# Side-chain swaps in a minibinder against a Stage 0 sporulation protein A homolog

The target is the Stage 0 sporulation protein A homolog from Desulfosporosinus.

Target sequence: MPSELILVVDDNAGIRGLLKEVLESKGYKVEIAQNGKEAIEKFHKCVPSVVLLDSRMPGMNGVKVAEILKAVSPELPIIMISSYSEQRDIKIAQEKGFVSYSLTKPFDINEINKLLHTFLFHEVD

Starting binder sequence: MEELYRQLRPVFPSRRKQEALAAKVIYLLAEEGRTPDEARRAIIEFARRDYPRFARLSDEEADRYARILVRLAQLYLEEMRRQ

In silico complex, binder last:
């Protein structure tokens, strides 16, 4: 059973609640943050193994959060969750190495579980 | 940067927590637009709250470690700007 900690960053309470409930049911530990400032502050307390990060949040661009976290922790997997309209900016961020993978809303929870398993357990080289 | 991380070990022994503190100072400087002095004072207040080894430091010692964190964040910002 996985005991890894996932930090979920999304300003939508419904999405935070859904992801927390589903991921905890799969055995993960989950911390939530509702904006970029809270995500940065919680990063030191929880020390997450993976970050699920909404690309658009009030007050801070999710890509900027990813850039900061990747600058100090290059091996940290960051999975960006975005709308279709944000895909160009997300692709640029992914090419620069700030984003490990991107998913488009609405997302498939089974795809999220597969990605988490891949990044946390190094099932591929 | 590795020398700066090494200097932080006496009060911040976890590398992951050192990285998280650096990320917070980067955020203060780049996103909140704080000066280095403002960021230094802010990180002292933050770290005294959450890090027992740091909380026990004298004001002089706390200031020294906070300056290392600010320097580390500035180096990261320089690298980020080159890309």

All structures and effects on binding are computed rather than measured, and may be mistaken.

## Binder helix 2 and its surroundings

The first mutant carries E32Y, at a helix 2 glutamate that forms a salt bridge with target K37. Computed binding goes down sharply, and no reliable bound arrangement emerges. Tyrosine cannot supply the negative charge, which suggests that the pairing with lysine matters.

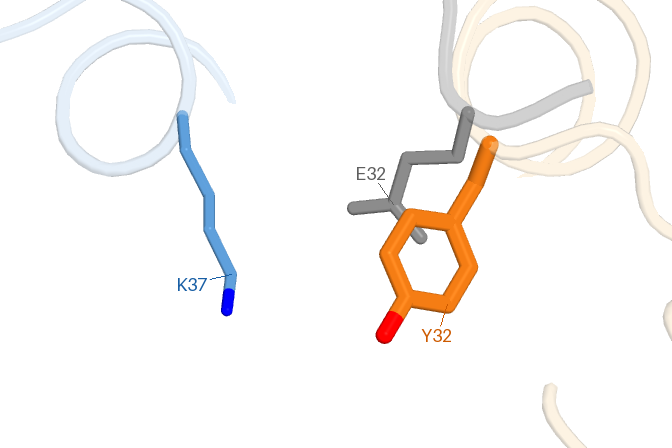
Binder swap E32Y near target K37, with the old side chain gray, the new one orange and the target blue. The close-ups each come from a single predicted structure, whose polar contacts are dashed; the text counts only contacts that most of the models share.

A22K replaces a helix 2 alanine that only grazes target V72. This mutant is a far poorer predicted binder than the starting design and cannot be placed on the target with confidence. A long, charged side chain may be hard to accommodate beside the nonpolar valine.

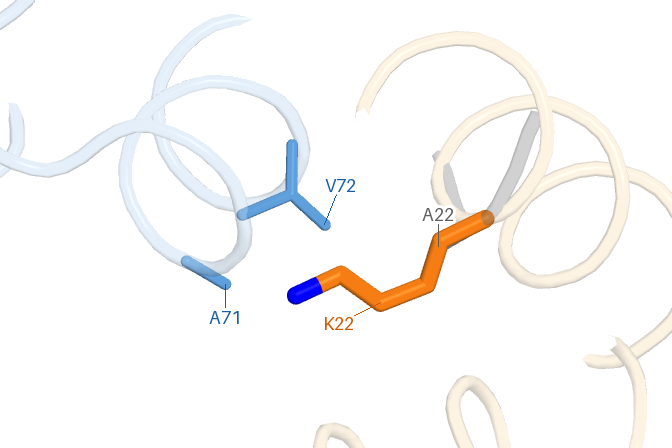
Binder swap A22K, laid onto the earlier design's pose, with target A71 and V72.

Binder K24, which forms a salt bridge with target E41, changes next through K24N. Predicted binding is about the same. The asparagine rests against target I40, while binder F46 meets target E41 and binder R34 approaches the like-charged target K37. These gains and losses may cancel, and the starting sequence remains the working design.

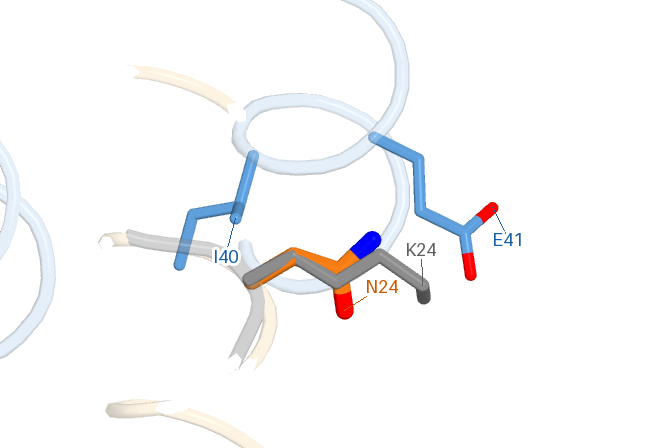
Binder swap K24N with target I40 and E41.

E19Q removes the charge from a helix 2 glutamate lying against target V72 and S73. The calculation shows no real preference. Glutamine keeps the V72 contact and hydrogen-bonds to that residue's backbone, and binder M80 reaches target I68. The charge at position 19 seems dispensable.

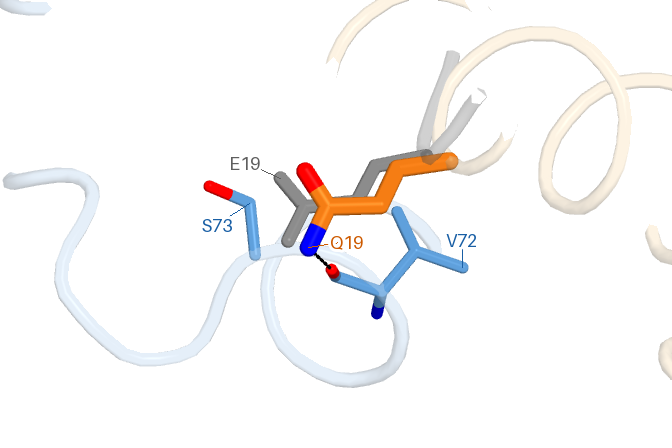
Binder swap E19Q with target V72 and S73.

In helix 1, Y5I replaces a tyrosine in marginal contact with target V72. The swap is predicted to impair binding, and the modelled complex becomes uncertain. So light a contact hardly explains this; the ring may instead support the binder's own fold.

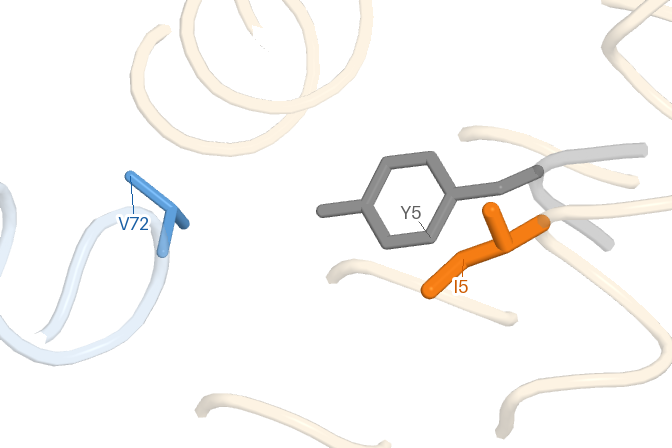
Binder swap Y5I beside target V72.

E19Y puts a ring in place of the glutamate that touches target V72 and S73. It is strongly disfavored by the calculation, which finds no dependable binding geometry. Since glutamine is tolerated here, bulk is a likelier cause than the loss of charge.

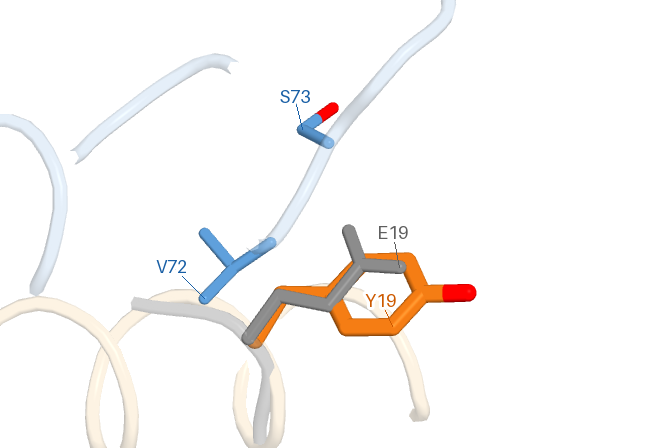
Binder swap E19Y beside target V72 and S73.

With K24Y, the lysine paired with target E41 becomes aromatic. Computed binding goes up by a large margin, and this mutant becomes the working design. The tyrosine lies against target I40 and E41, and binder F46 also meets E41. K24N gains the I40 and F46 contacts too, without benefit, so the advantage probably comes from the ring's broader coverage of the target helix.

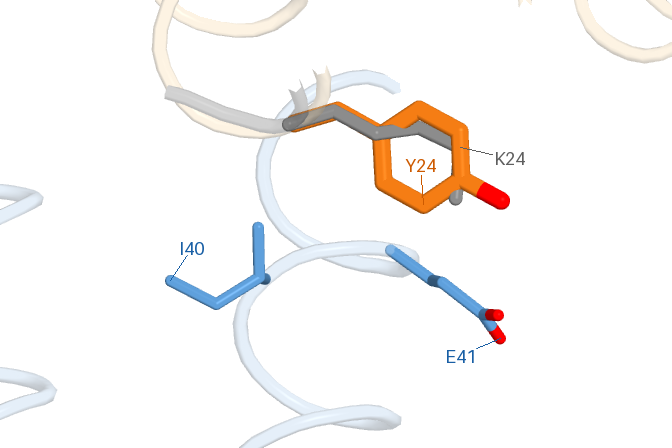
Binder swap K24Y with target I40 and E41.

E31R reverses the charge of a glutamate that touches target M60 and K64 and forms a salt bridge with the latter. The mutant is predicted to bind much worse than the working design. Arginine still reaches M60 but brings its positive charge close to K64, probably turning attraction into repulsion.

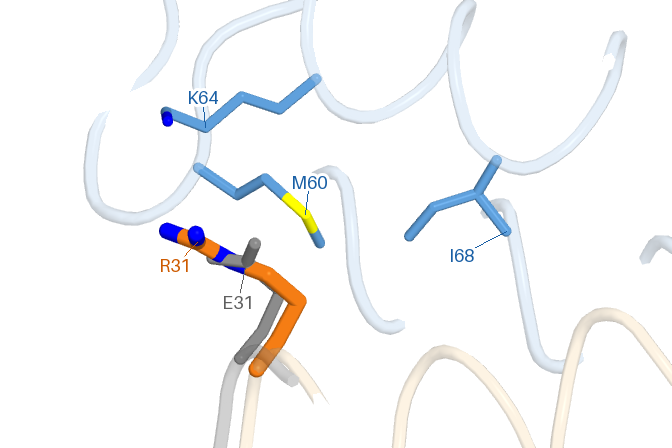
Binder swap E31R among target M60, K64 and I68.

E19D shortens the glutamate that, in the working design, contacts target V72. Computed binding holds roughly steady, and the swap is not retained. Aspartate touches the same valine, consistent with a site that accepts modest polar side chains.

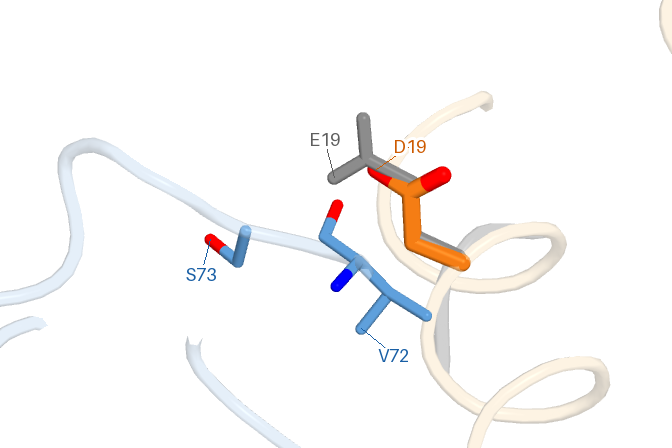
Binder swap E19D near target V72 and S73.

## Binder helices 2 and 3 around target F43, H44 and K45

In helix 3, F46T replaces a phenylalanine resting on target E41 and H44. The swap is predicted to improve binding and joins K24Y in the working design. Threonine only brushes H44, but binder Y24 now lies against that histidine. Removing one ring may leave room for the other to settle onto the target.

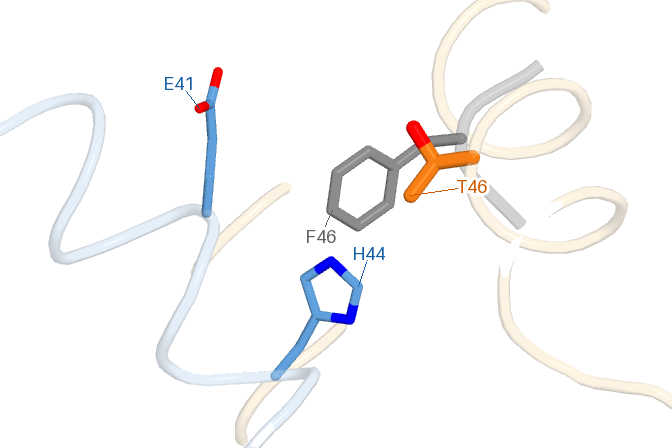
Binder swap F46T with target E41 and H44.

D50E lengthens a helix 3 aspartate that now makes only faint contact with target H44 and K45. Predicted binding is essentially unchanged, so the aspartate stays. Glutamate lies along K45 and forms a salt bridge with it, a gain perhaps offset by the cost of ordering a more flexible side chain.

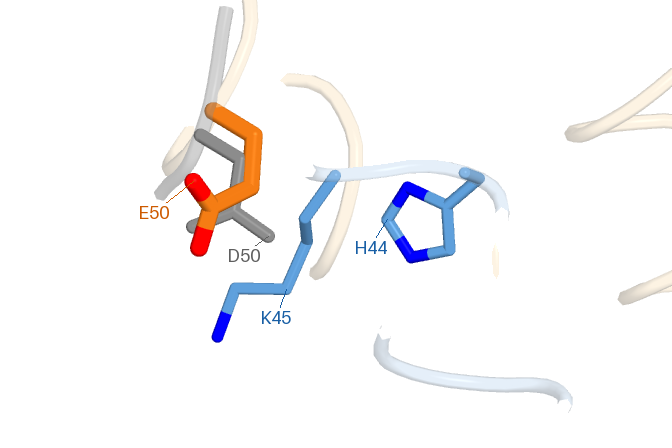
Binder swap D50E with target H44 and K45.

Back in helix 2, A23M enlarges an alanine that sits against target V72. Computed binding goes down. Methionine reaches target F43, I68, L69 and V72, but binder Y24 loses its contact with target H44. Although the patch is hydrophobic, a larger side chain may wedge the binder away from its closest fit.

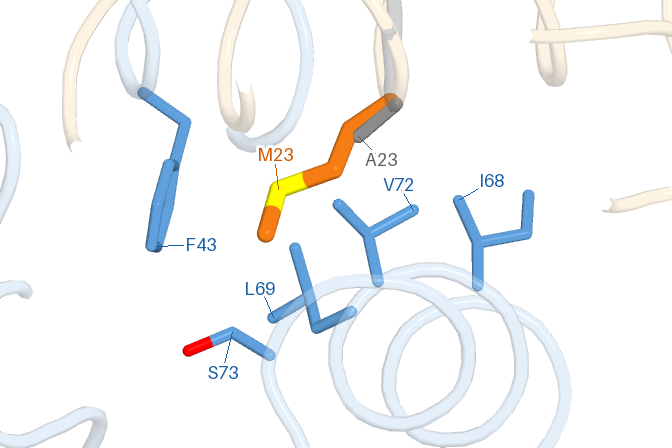
Binder swap A23M among target F43, I68, L69, V72 and S73.

K17S shortens a helix 2 lysine that hydrogen-bonds to the backbone of target K45 and leans on target V47. The result is a poorer predicted binder. Serine scarcely reaches V47, and binder Y24 and Y51 lose contacts with target H44, although binder E19 gains a hydrogen bond to target S73. The lysine's reach appears to steady this edge of the interface.

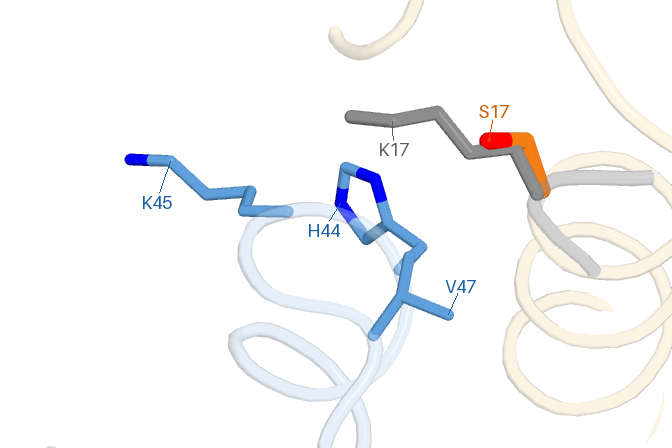
Binder swap K17S with target H44, K45 and V47.

D50Q puts an amide in place of the aspartate at the fringe of target H44 and K45. The calculation disfavors it. Glutamine makes the same faint contacts, so these do not explain the difference. Because the similarly sized glutamate is tolerated, negative charge near K45 is probably what counts.

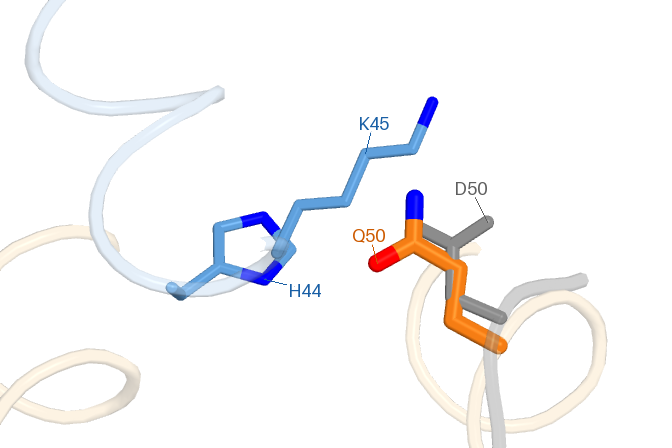
Binder swap D50Q near target H44 and K45.

A47L enlarges a helix 3 alanine that has no consistent contact with the target. This mutant is predicted to bind better and becomes the working design. Leucine makes no lasting target contact either, but binder K17 gains a hydrogen bond to the backbone of target H44. The effect is presumably indirect, perhaps through firmer packing within the binder.

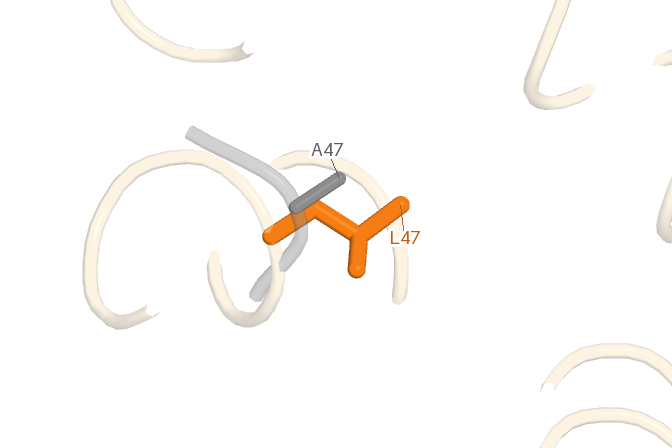
Binder swap A47L, with no target residue near enough to be drawn.

## The target helix from E67 to V72

A23E introduces a charge at the binder alanine facing target V72. Computed binding drops steeply, and the binder has no well-defined position on the target. Glutamate would probably bury a carboxylate among nonpolar residues. Taken with A23M, this suggests that extra size is costly here and that charge adds to the cost.

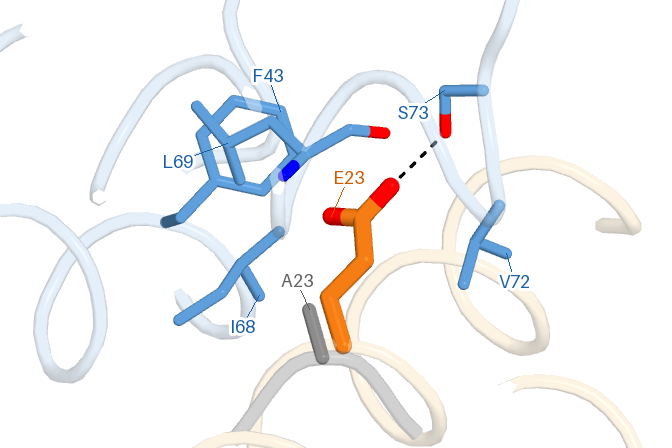
Binder swap A23E among target F43, I68, L69, V72 and S73.

In binder helix 5, M80Y replaces a methionine spanning target E67, I68 and A71. The swap is predicted to impair binding. Tyrosine hydrogen-bonds to E67 but gives up the methionine's packing. A flexible, nonpolar chain seems to follow this surface better than a rigid ring does.

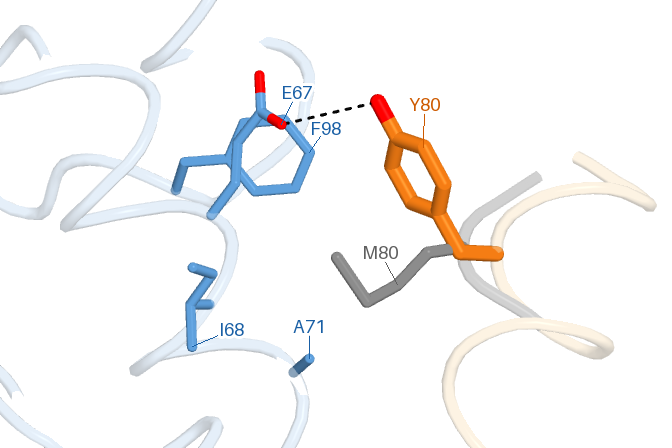
Binder swap M80Y with target E67, I68, A71 and F98.

## The interface as a whole

The best design overall carries K24Y, F46T and A47L. It is a far better predicted binder than the starting design, and its interface is modelled with confidence.

Final binder sequence: MEELYRQLRPVFPSRRKQEALAAYVIYLLAEEGRTPDEARRAIIETLRRDYPRFARLSDEEADRYARILVRLAQLYLEEMRRQ

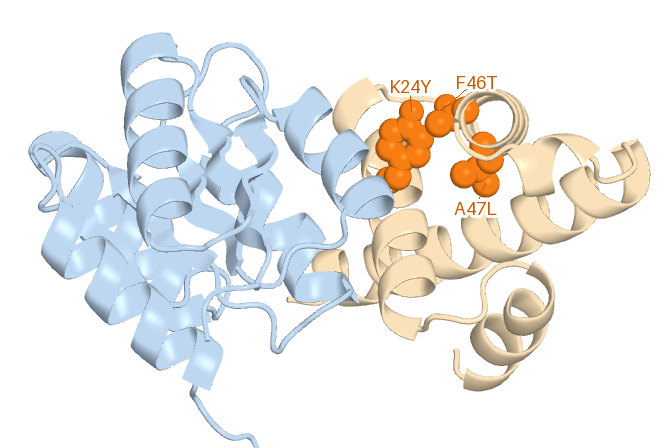
The final complex, with the target pale blue, the binder pale orange and the side chains changed by K24Y, F46T and A47L as orange spheres.

The predictions favor a binder that lays helix 2 across the target's nonpolar surface. Binder A20 meets target F43 and H44, a small A23 fits against target V72, I26 touches target I68, and Y27 covers target K37, I40 and M60, although of these only A23 is varied. At binder position 24, a tyrosine over target I40, E41 and H44 is preferred to lysine or asparagine. Alongside that tyrosine, threonine is favored over phenylalanine at 46, and leucine over alanine at 47. Binder helix 5 adds Y76 and a flexible M80 around target A71.

Around this core, the calculation favors acidic side chains at binder positions 31, 32 and 50, facing target K64, K37 and K45 respectively. It also prefers a lysine at 17 that reaches the target backbone, and accepts glutamate, aspartate or glutamine at 19. The changes predicted to harm binding are removal or reversal of the charges at 31, 32 and 50, larger residues at 23, lysine at 22, serine at 17, isoleucine at 5, and tyrosine at 19 or 80.